Student: The target is a Phage-Barnase-EndoU-ColicinE5/D-RelE like nuclease 2 domain-containing protein from Bacillota.

Target sequence: MDILPKKKKESATDPYTTANTMAALEFDANDVCEELKAITVKDYAETMFDDRNAAAPPFFVFYRNIQTKDVYIKVKIRDKATGKVFCVSFHFVRYPKPSPLPYEG

Starting nanobody: QVQLVETGGGLVQTGGSLRLSCKASGRTSSIKSMGWFRQAPGKERDFVAKITLIGGRTTYADSVKGRFTISRDNASNMVYLLMNNLKPEDTAVYYCAAGSSALAPPIDEDDFFYWGQGTQVTVSS

A model of the two together, with the target as the first chain:
Amino acid sequence: MDILPKKKKESATDPYTTANTMAALEFDANDVCEELKAITVKDYAETMFDDRNAAAPPFFVFYRNIQTKDVYIKVKIRDKATGKVFCVSFHFVRYPKPSPLPYEG
Amino acid sequence: QVQLVETGGGLVQTGGSLRLSCKASGRTSSIKSMGWFRQAPGKERDFVAKITLIGGRTTYADSVKGRFTISRDNASNMVYLLMNNLKPEDTAVYYCAAGSSALAPPIDEDDFFYWGQGTQVTVSS
Repeated sequence: MDILPKKKKESATDPYTTANTMAALEFDANDVCEELKAITVKDYAETMFDDRNAAAPPFFVFYRNIQTKDVYIKVKIRDKATGKVFCVSFHFVRYPKPSPLPYEG
Repeated sequence: QVQLVETGGGLVQTGGSLRLSCKASGRTSSIKSMGWFRQAPGKERDFVAKITLIGGRTTYADSVKGRFTISRDNASNMVYLLMNNLKPEDTAVYYCAAGSSALAPPIDEDDFFYWGQGTQVTVSS
């Protein structure tokens, strides 16, 4: 699992960034990886396509509650055979997550 | 490729109104939401408003709720930001943005793949 860096500089004080969320949860990259492994279909929100690169895989968006806070998770599949992913976003939500999610039950 | 062009910026007095327009052109079939961000001098770019292109669901930053209205003309790929009761704190370059998220919240700047060049809004006291 790879955590992709942002193309734009993130604010050091904005709690709704991947870096500051990981710091607040006291998470390293392995902790993020364990959360990604725990994702179920109930966590799924949407699939997003980036047509700037037509060959690029889509992004998958999930929400998980971690330490009593909702976390926005966005990944793109790196290798379907091995299940490896790039984690593009992993941060607290600034706004309430959508409800209901498509498959939450 | 998608191009976004903003118009309607300018100088306005406190309490005044402006309407910004954004036209999306090019290969727009993958765009599912459009929005507005703004950047004041020396500050980070900040979210203003978002509208989903199917369903028309809107989300606003708390600082603009009740004063700003985002809307869209589905036939023309135009998005508008009506800004009422403007304050000096609203002074910024306003950017139109477009992306492929179909959901109103959450707001993640990285969900917006296309950006305009920006239009200046200046609110004088």

All structures and binding effects here are computed rather than measured.

Does binding survive the nanobody mutation S101K intact, numbering sequentially along each chain?

Tutor: No, it is predicted to weaken. S101, in CDR3, hydrogen-bonds to target E46 and rests against target M48. Lysine could in principle pair with glutamate, but the mutant has no reliable bound pose, so it may be too long. The starting design remains our template.

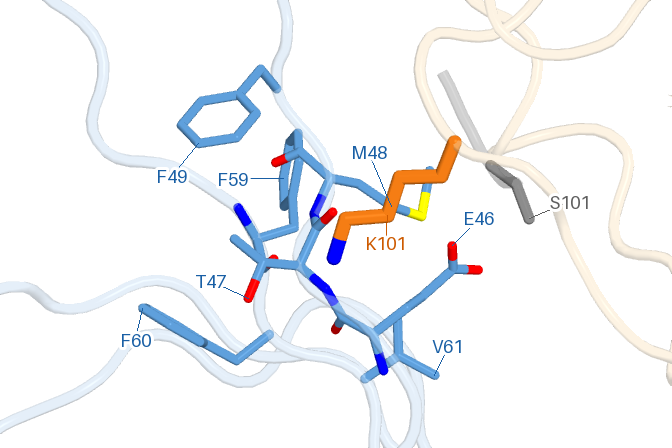
S101K overlaid on the earlier pose near target E46 and M48, with the old side chain gray, the new one orange and target residues blue. Only one of the repeated predictions is pictured each time, with dashes for its possible hydrogen bonds; a bond that most other predictions lack is treated as absent in the text.

Student: Does S101V reduce affinity for the target?

Tutor: Yes, predicted affinity decreases, and again the binder cannot be placed with confidence. Valine is much shorter than lysine, so the trouble may be its branching or the loss of the hydroxyl that bonds to target E46.

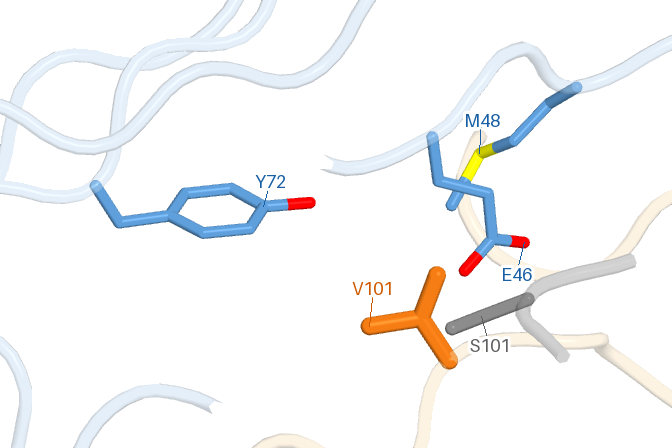
S101V beside target E46, M48 and Y72.

Student: Can the P105E mutant out-bind the template?

Tutor: Yes, in the prediction it can. This CDR3 proline only grazes the target. Glutamate lies against target Y72, H91, V93 and R94 and hydrogen-bonds to the backbone of R94 and Y95, whose amide groups probably suit its carboxylate. Binder R45, A104 and I107 also gain contacts with target K8, Y95 and R94, respectively. P105E joins the template.

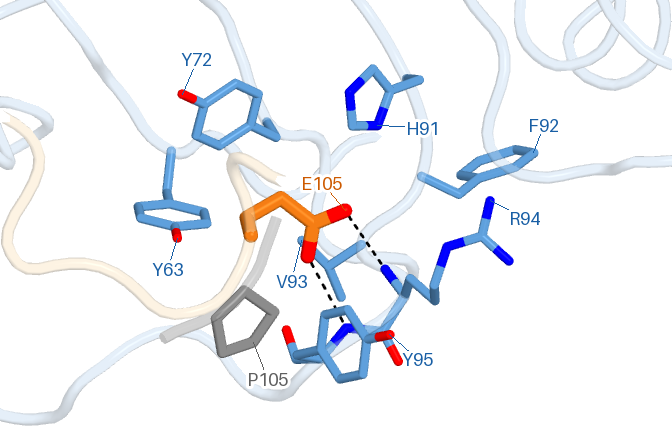
P105E, with the old binder overlaid on the new pose, near target Y72, R94 and Y95.

Student: Does binding survive P106L intact?

Tutor: No, modelled binding weakens. Leucine keeps this CDR3 proline's contact with target Y72 and adds target E46 and V61. New salt bridges form elsewhere, but binder framework residues E44, R45 and D46 all lose target K8. The larger side chain may shift the binder unfavorably.

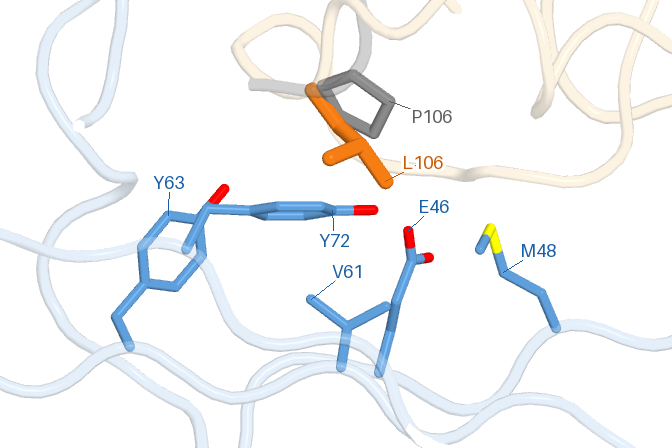
P106L, with the old binder overlaid on the new pose, near target E46, V61 and Y72.

Student: Does I107T reduce affinity?

Tutor: No, computed affinity seems steady. The CDR3 isoleucine leans on target R94 and Y95, whereas threonine only brushes Y95, suggesting that this packing contributes little. The template keeps I107.

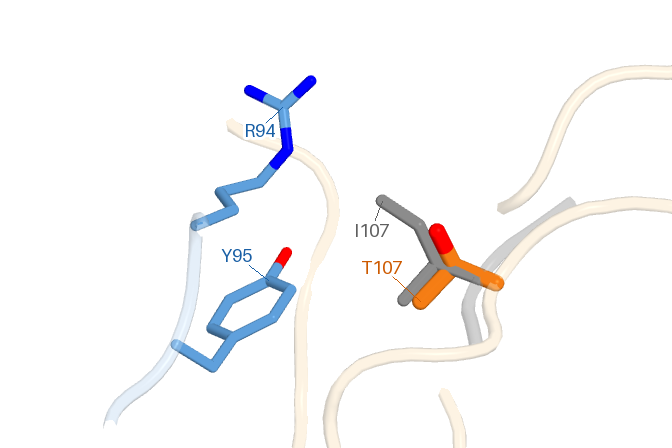
I107T beside target R94 and Y95.

Student: Can S100T out-bind the template?

Tutor: No, they tie in the prediction. Serine and threonine both offer a hydroxyl at this CDR3 position, and both hydrogen-bond to the backbone of target F49. The extra methyl brings no evident benefit, so S100 stays.

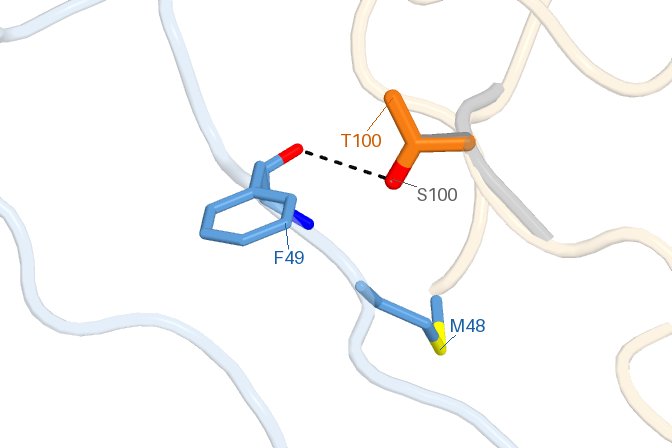
S100T beside target M48 and F49.

Student: Does binding come through S101G intact?

Tutor: No, it is expected to weaken. Glycine gives up serine's hydrogen bond to target E46 and hardly reaches target M48. Crowding cannot explain this loss, so serine's own contacts probably matter.

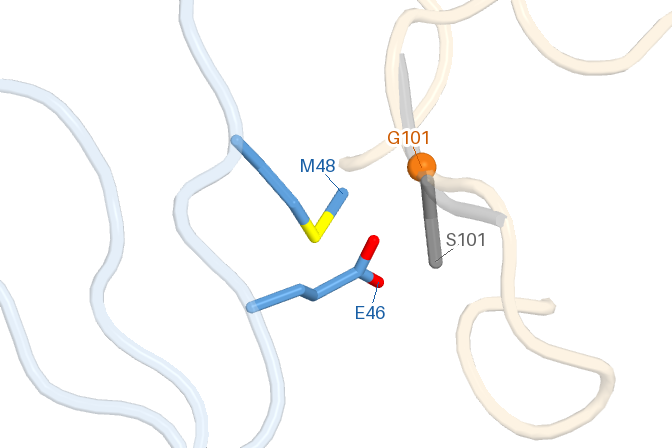
S101G beside target E46 and M48.

Student: Does S100H lower affinity?

Tutor: Yes, predicted affinity drops. Histidine trades the hydrogen bond to the target's F49 backbone for one to target D51, and binder I107 loses contact with target R94. The ring may fit less comfortably here than a small hydroxyl side chain.

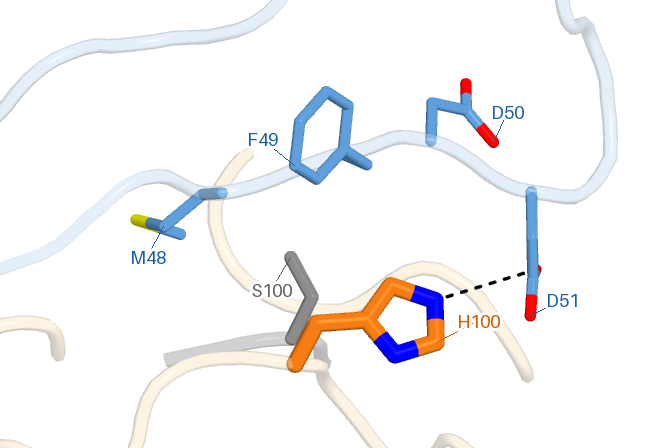
S100H near target F49 and D51.

Student: Can L103N out-bind the template?

Tutor: No, it is predicted to fall short. This CDR3 leucine sits against target E46 and P98. Asparagine keeps only the P98 contact, and binder E105 loses target H91. A shorter, polar side chain probably covers this patch less well.

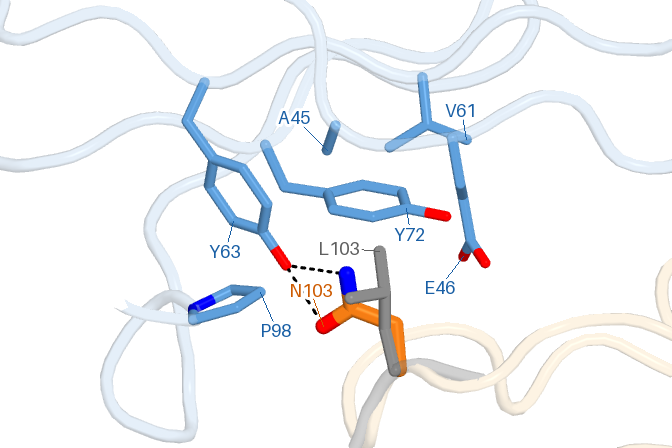
L103N near target E46 and P98.

Student: Does binding survive F113L intact?

Tutor: Yes, and it improves in the prediction. In the template, this CDR3 phenylalanine contacts target F49, D50, R52 and F59. Leucine keeps D50 and R52, and its backbone still hydrogen-bonds to R52. Binder E105 loses target H91. Since contacts are only lost, they do not explain the gain. F113L joins P105E in the template.

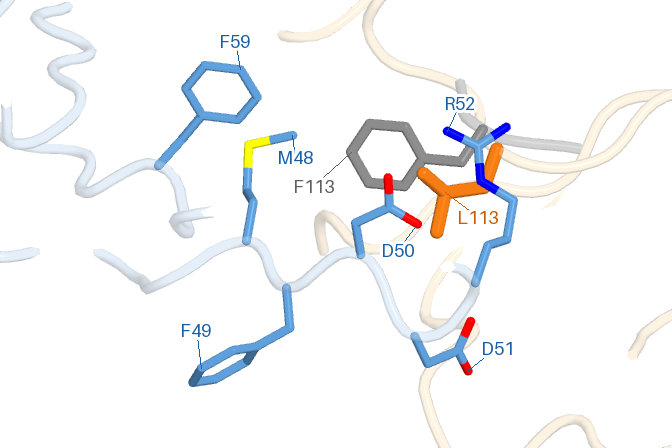
F113L among target F49, D50, R52 and F59.

Student: Does L103M reduce affinity?

Tutor: No, modelled affinity holds steady. Methionine retains target E46 and P98 while exchanging V61 for A45 and Y63, and binder E105 regains target H91. Taken with the asparagine result, this suggests that a sizeable hydrophobic side chain matters more than its exact shape. L103 stays.

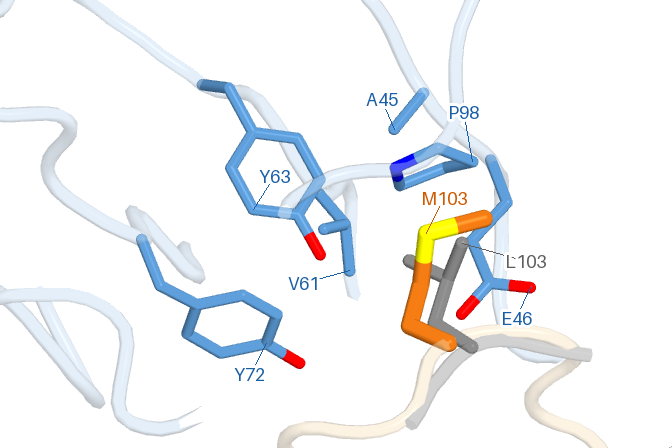
L103M among target A45, E46, V61, Y63 and P98.

Student: Can the reversion E105P out-bind the template?

Tutor: No, its computed binding falls short. Proline touches target Y95 but loses the hydrogen bonds to the target's R94 and Y95 backbone, along with the packing against Y72, V93 and R94. Other contacts rearrange too, but the result supports glutamate as an anchor.

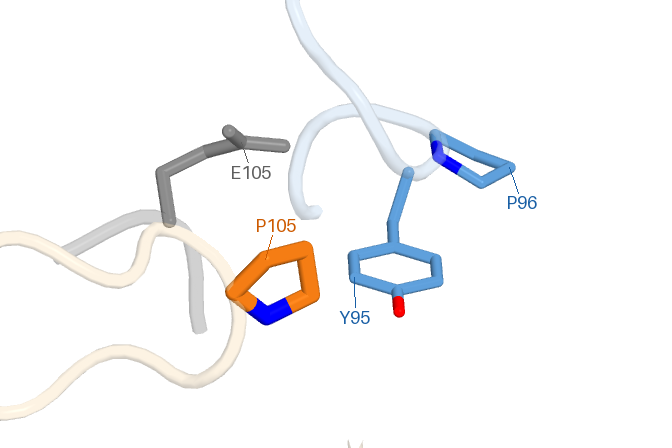
E105P, with the old binder overlaid on the new pose, near target Y95 and P96.

Student: Does binding stay intact with S100W?

Tutor: No, it is predicted to weaken. Tryptophan spreads over target M48, F49, D50 and F59 but loses the hydrogen bond to the F49 backbone, as histidine does. Despite some gains elsewhere, binder T59 and Y60 let go of target Y95, and binder D46 of target K8. Fitting the ring may disturb distant contacts.

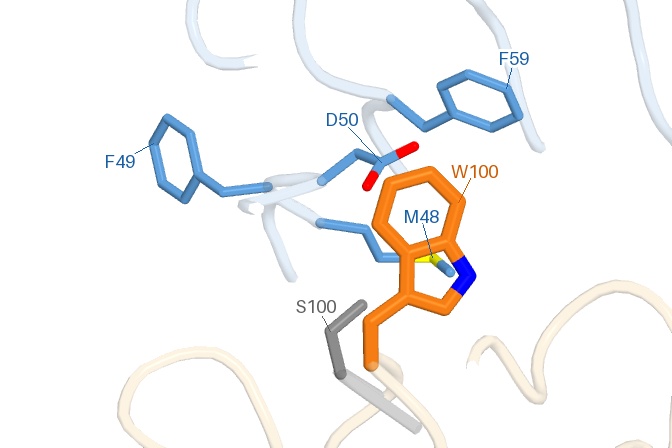
S100W among target M48, F49, D50 and F59.

Student: Does S101Q reduce affinity?

Tutor: Yes, predicted affinity falls sharply, and no trustworthy pose emerges. Glutamine can form hydrogen bonds, but is probably too long for serine's place beside target E46 and M48.

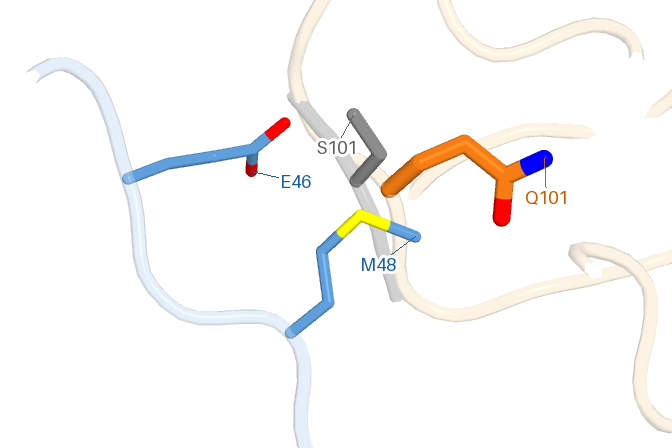
S101Q beside target E46 and M48.

Student: Can S101D out-bind the template?

Tutor: No, it falls far short in the prediction. There is no dependable pose to inspect, but aspartate would replace the hydroxyl bonded to target E46 with a negative charge, making repulsion a plausible cause.

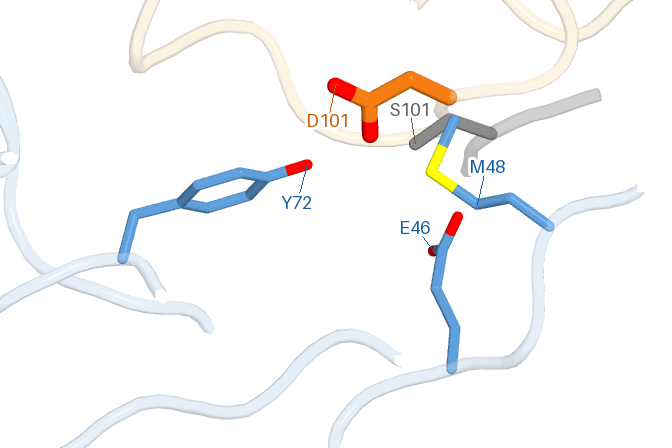
S101D near target E46, M48 and Y72.

Student: Does binding survive P106G intact?

Tutor: Yes, and it is predicted to improve greatly. Glycine all but gives up proline's contact with target Y72. Meanwhile, in CDR1, T28 gains a hydrogen bond to target D51, S30 meets target F49, and K32 forms a salt bridge with target E46. Binder R45 and S100 lose their hydrogen bonds to target K8 and F49. A more flexible CDR3 may let CDR1 settle closer. P106G joins the template.

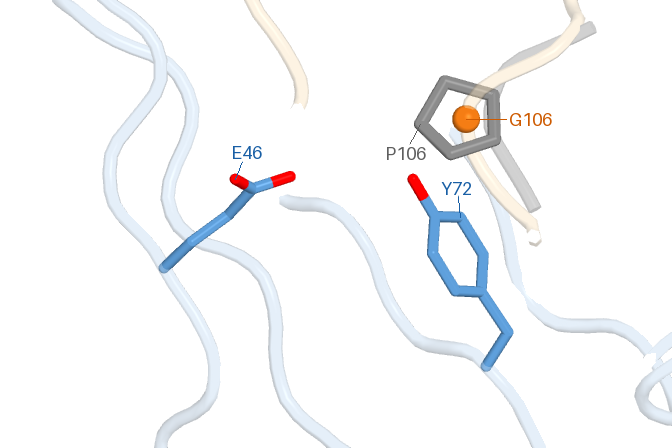
P106G near target E46 and Y72.

Student: Does L113V reduce affinity?

Tutor: No, computed affinity seems steady. Valine preserves the packing against target D50 and R52 and the hydrogen bond from its own backbone to R52, so a smaller hydrophobic residue appears sufficient. Binder R45 regains its bond to target K8, without a clear benefit. L113 stays.

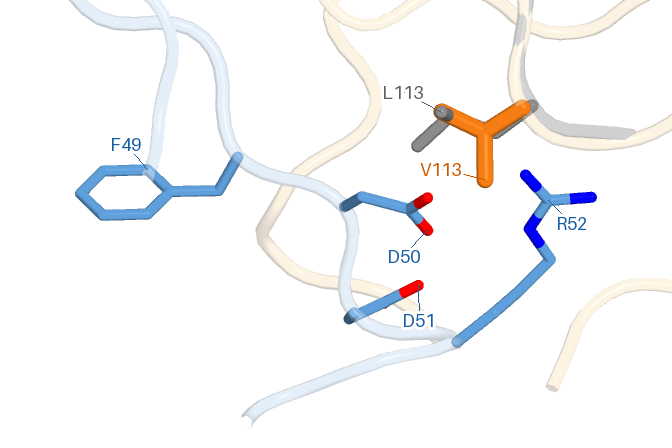
L113V beside target D50 and R52.

Student: Which design is best overall?

Tutor: The template carrying P105E, P106G and F113L. It has a confidently modelled interface and is predicted to bind far better than the start.

Final sequence: QVQLVETGGGLVQTGGSLRLSCKASGRTSSIKSMGWFRQAPGKERDFVAKITLIGGRTTYADSVKGRFTISRDNASNMVYLLMNNLKPEDTAVYYCAAGSSALAEGIDEDDFLYWGQGTQVTVSS

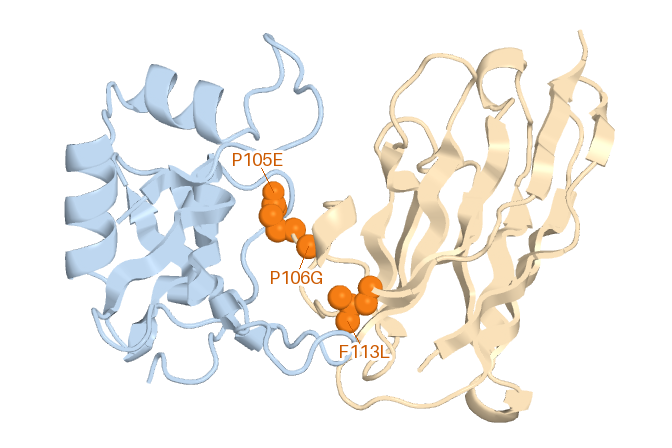
The final complex, with the target pale blue, the binder pale orange and side chains that differ from the start as orange spheres.

Student: What does this target want from a binder?

Tutor: The predictions favor an interface led by CDR3. They prefer serine at binder position 101, against target E46 and M48, and glutamate at 105, reaching the backbone of target R94 and Y95. Binder position 103 suits leucine or methionine beside target E46 and P98. Glycine does best at 106, perhaps by letting CDR1 engage target E46, F49 and D51. At 113, leucine beats phenylalanine beside target D50 and R52, and valine does about as well as leucine. At 100, serine or threonine is favored, though its hydrogen bond is absent from the final design.

In that design, binder D108 and D111 also pair with target K74, binder D110 with target K7, and binder Y114 bonds to target D51, but no mutation tests these positions.

The predictions disfavor every replacement tried for binder S101, especially glutamine and aspartate, along with bulky rings at 100, asparagine at 103, proline at 105 and leucine at 106. They also argue against adding bulk just to gain contacts: tryptophan at 100 and leucine at 106 each touch more of the target, yet both are expected to bind less well.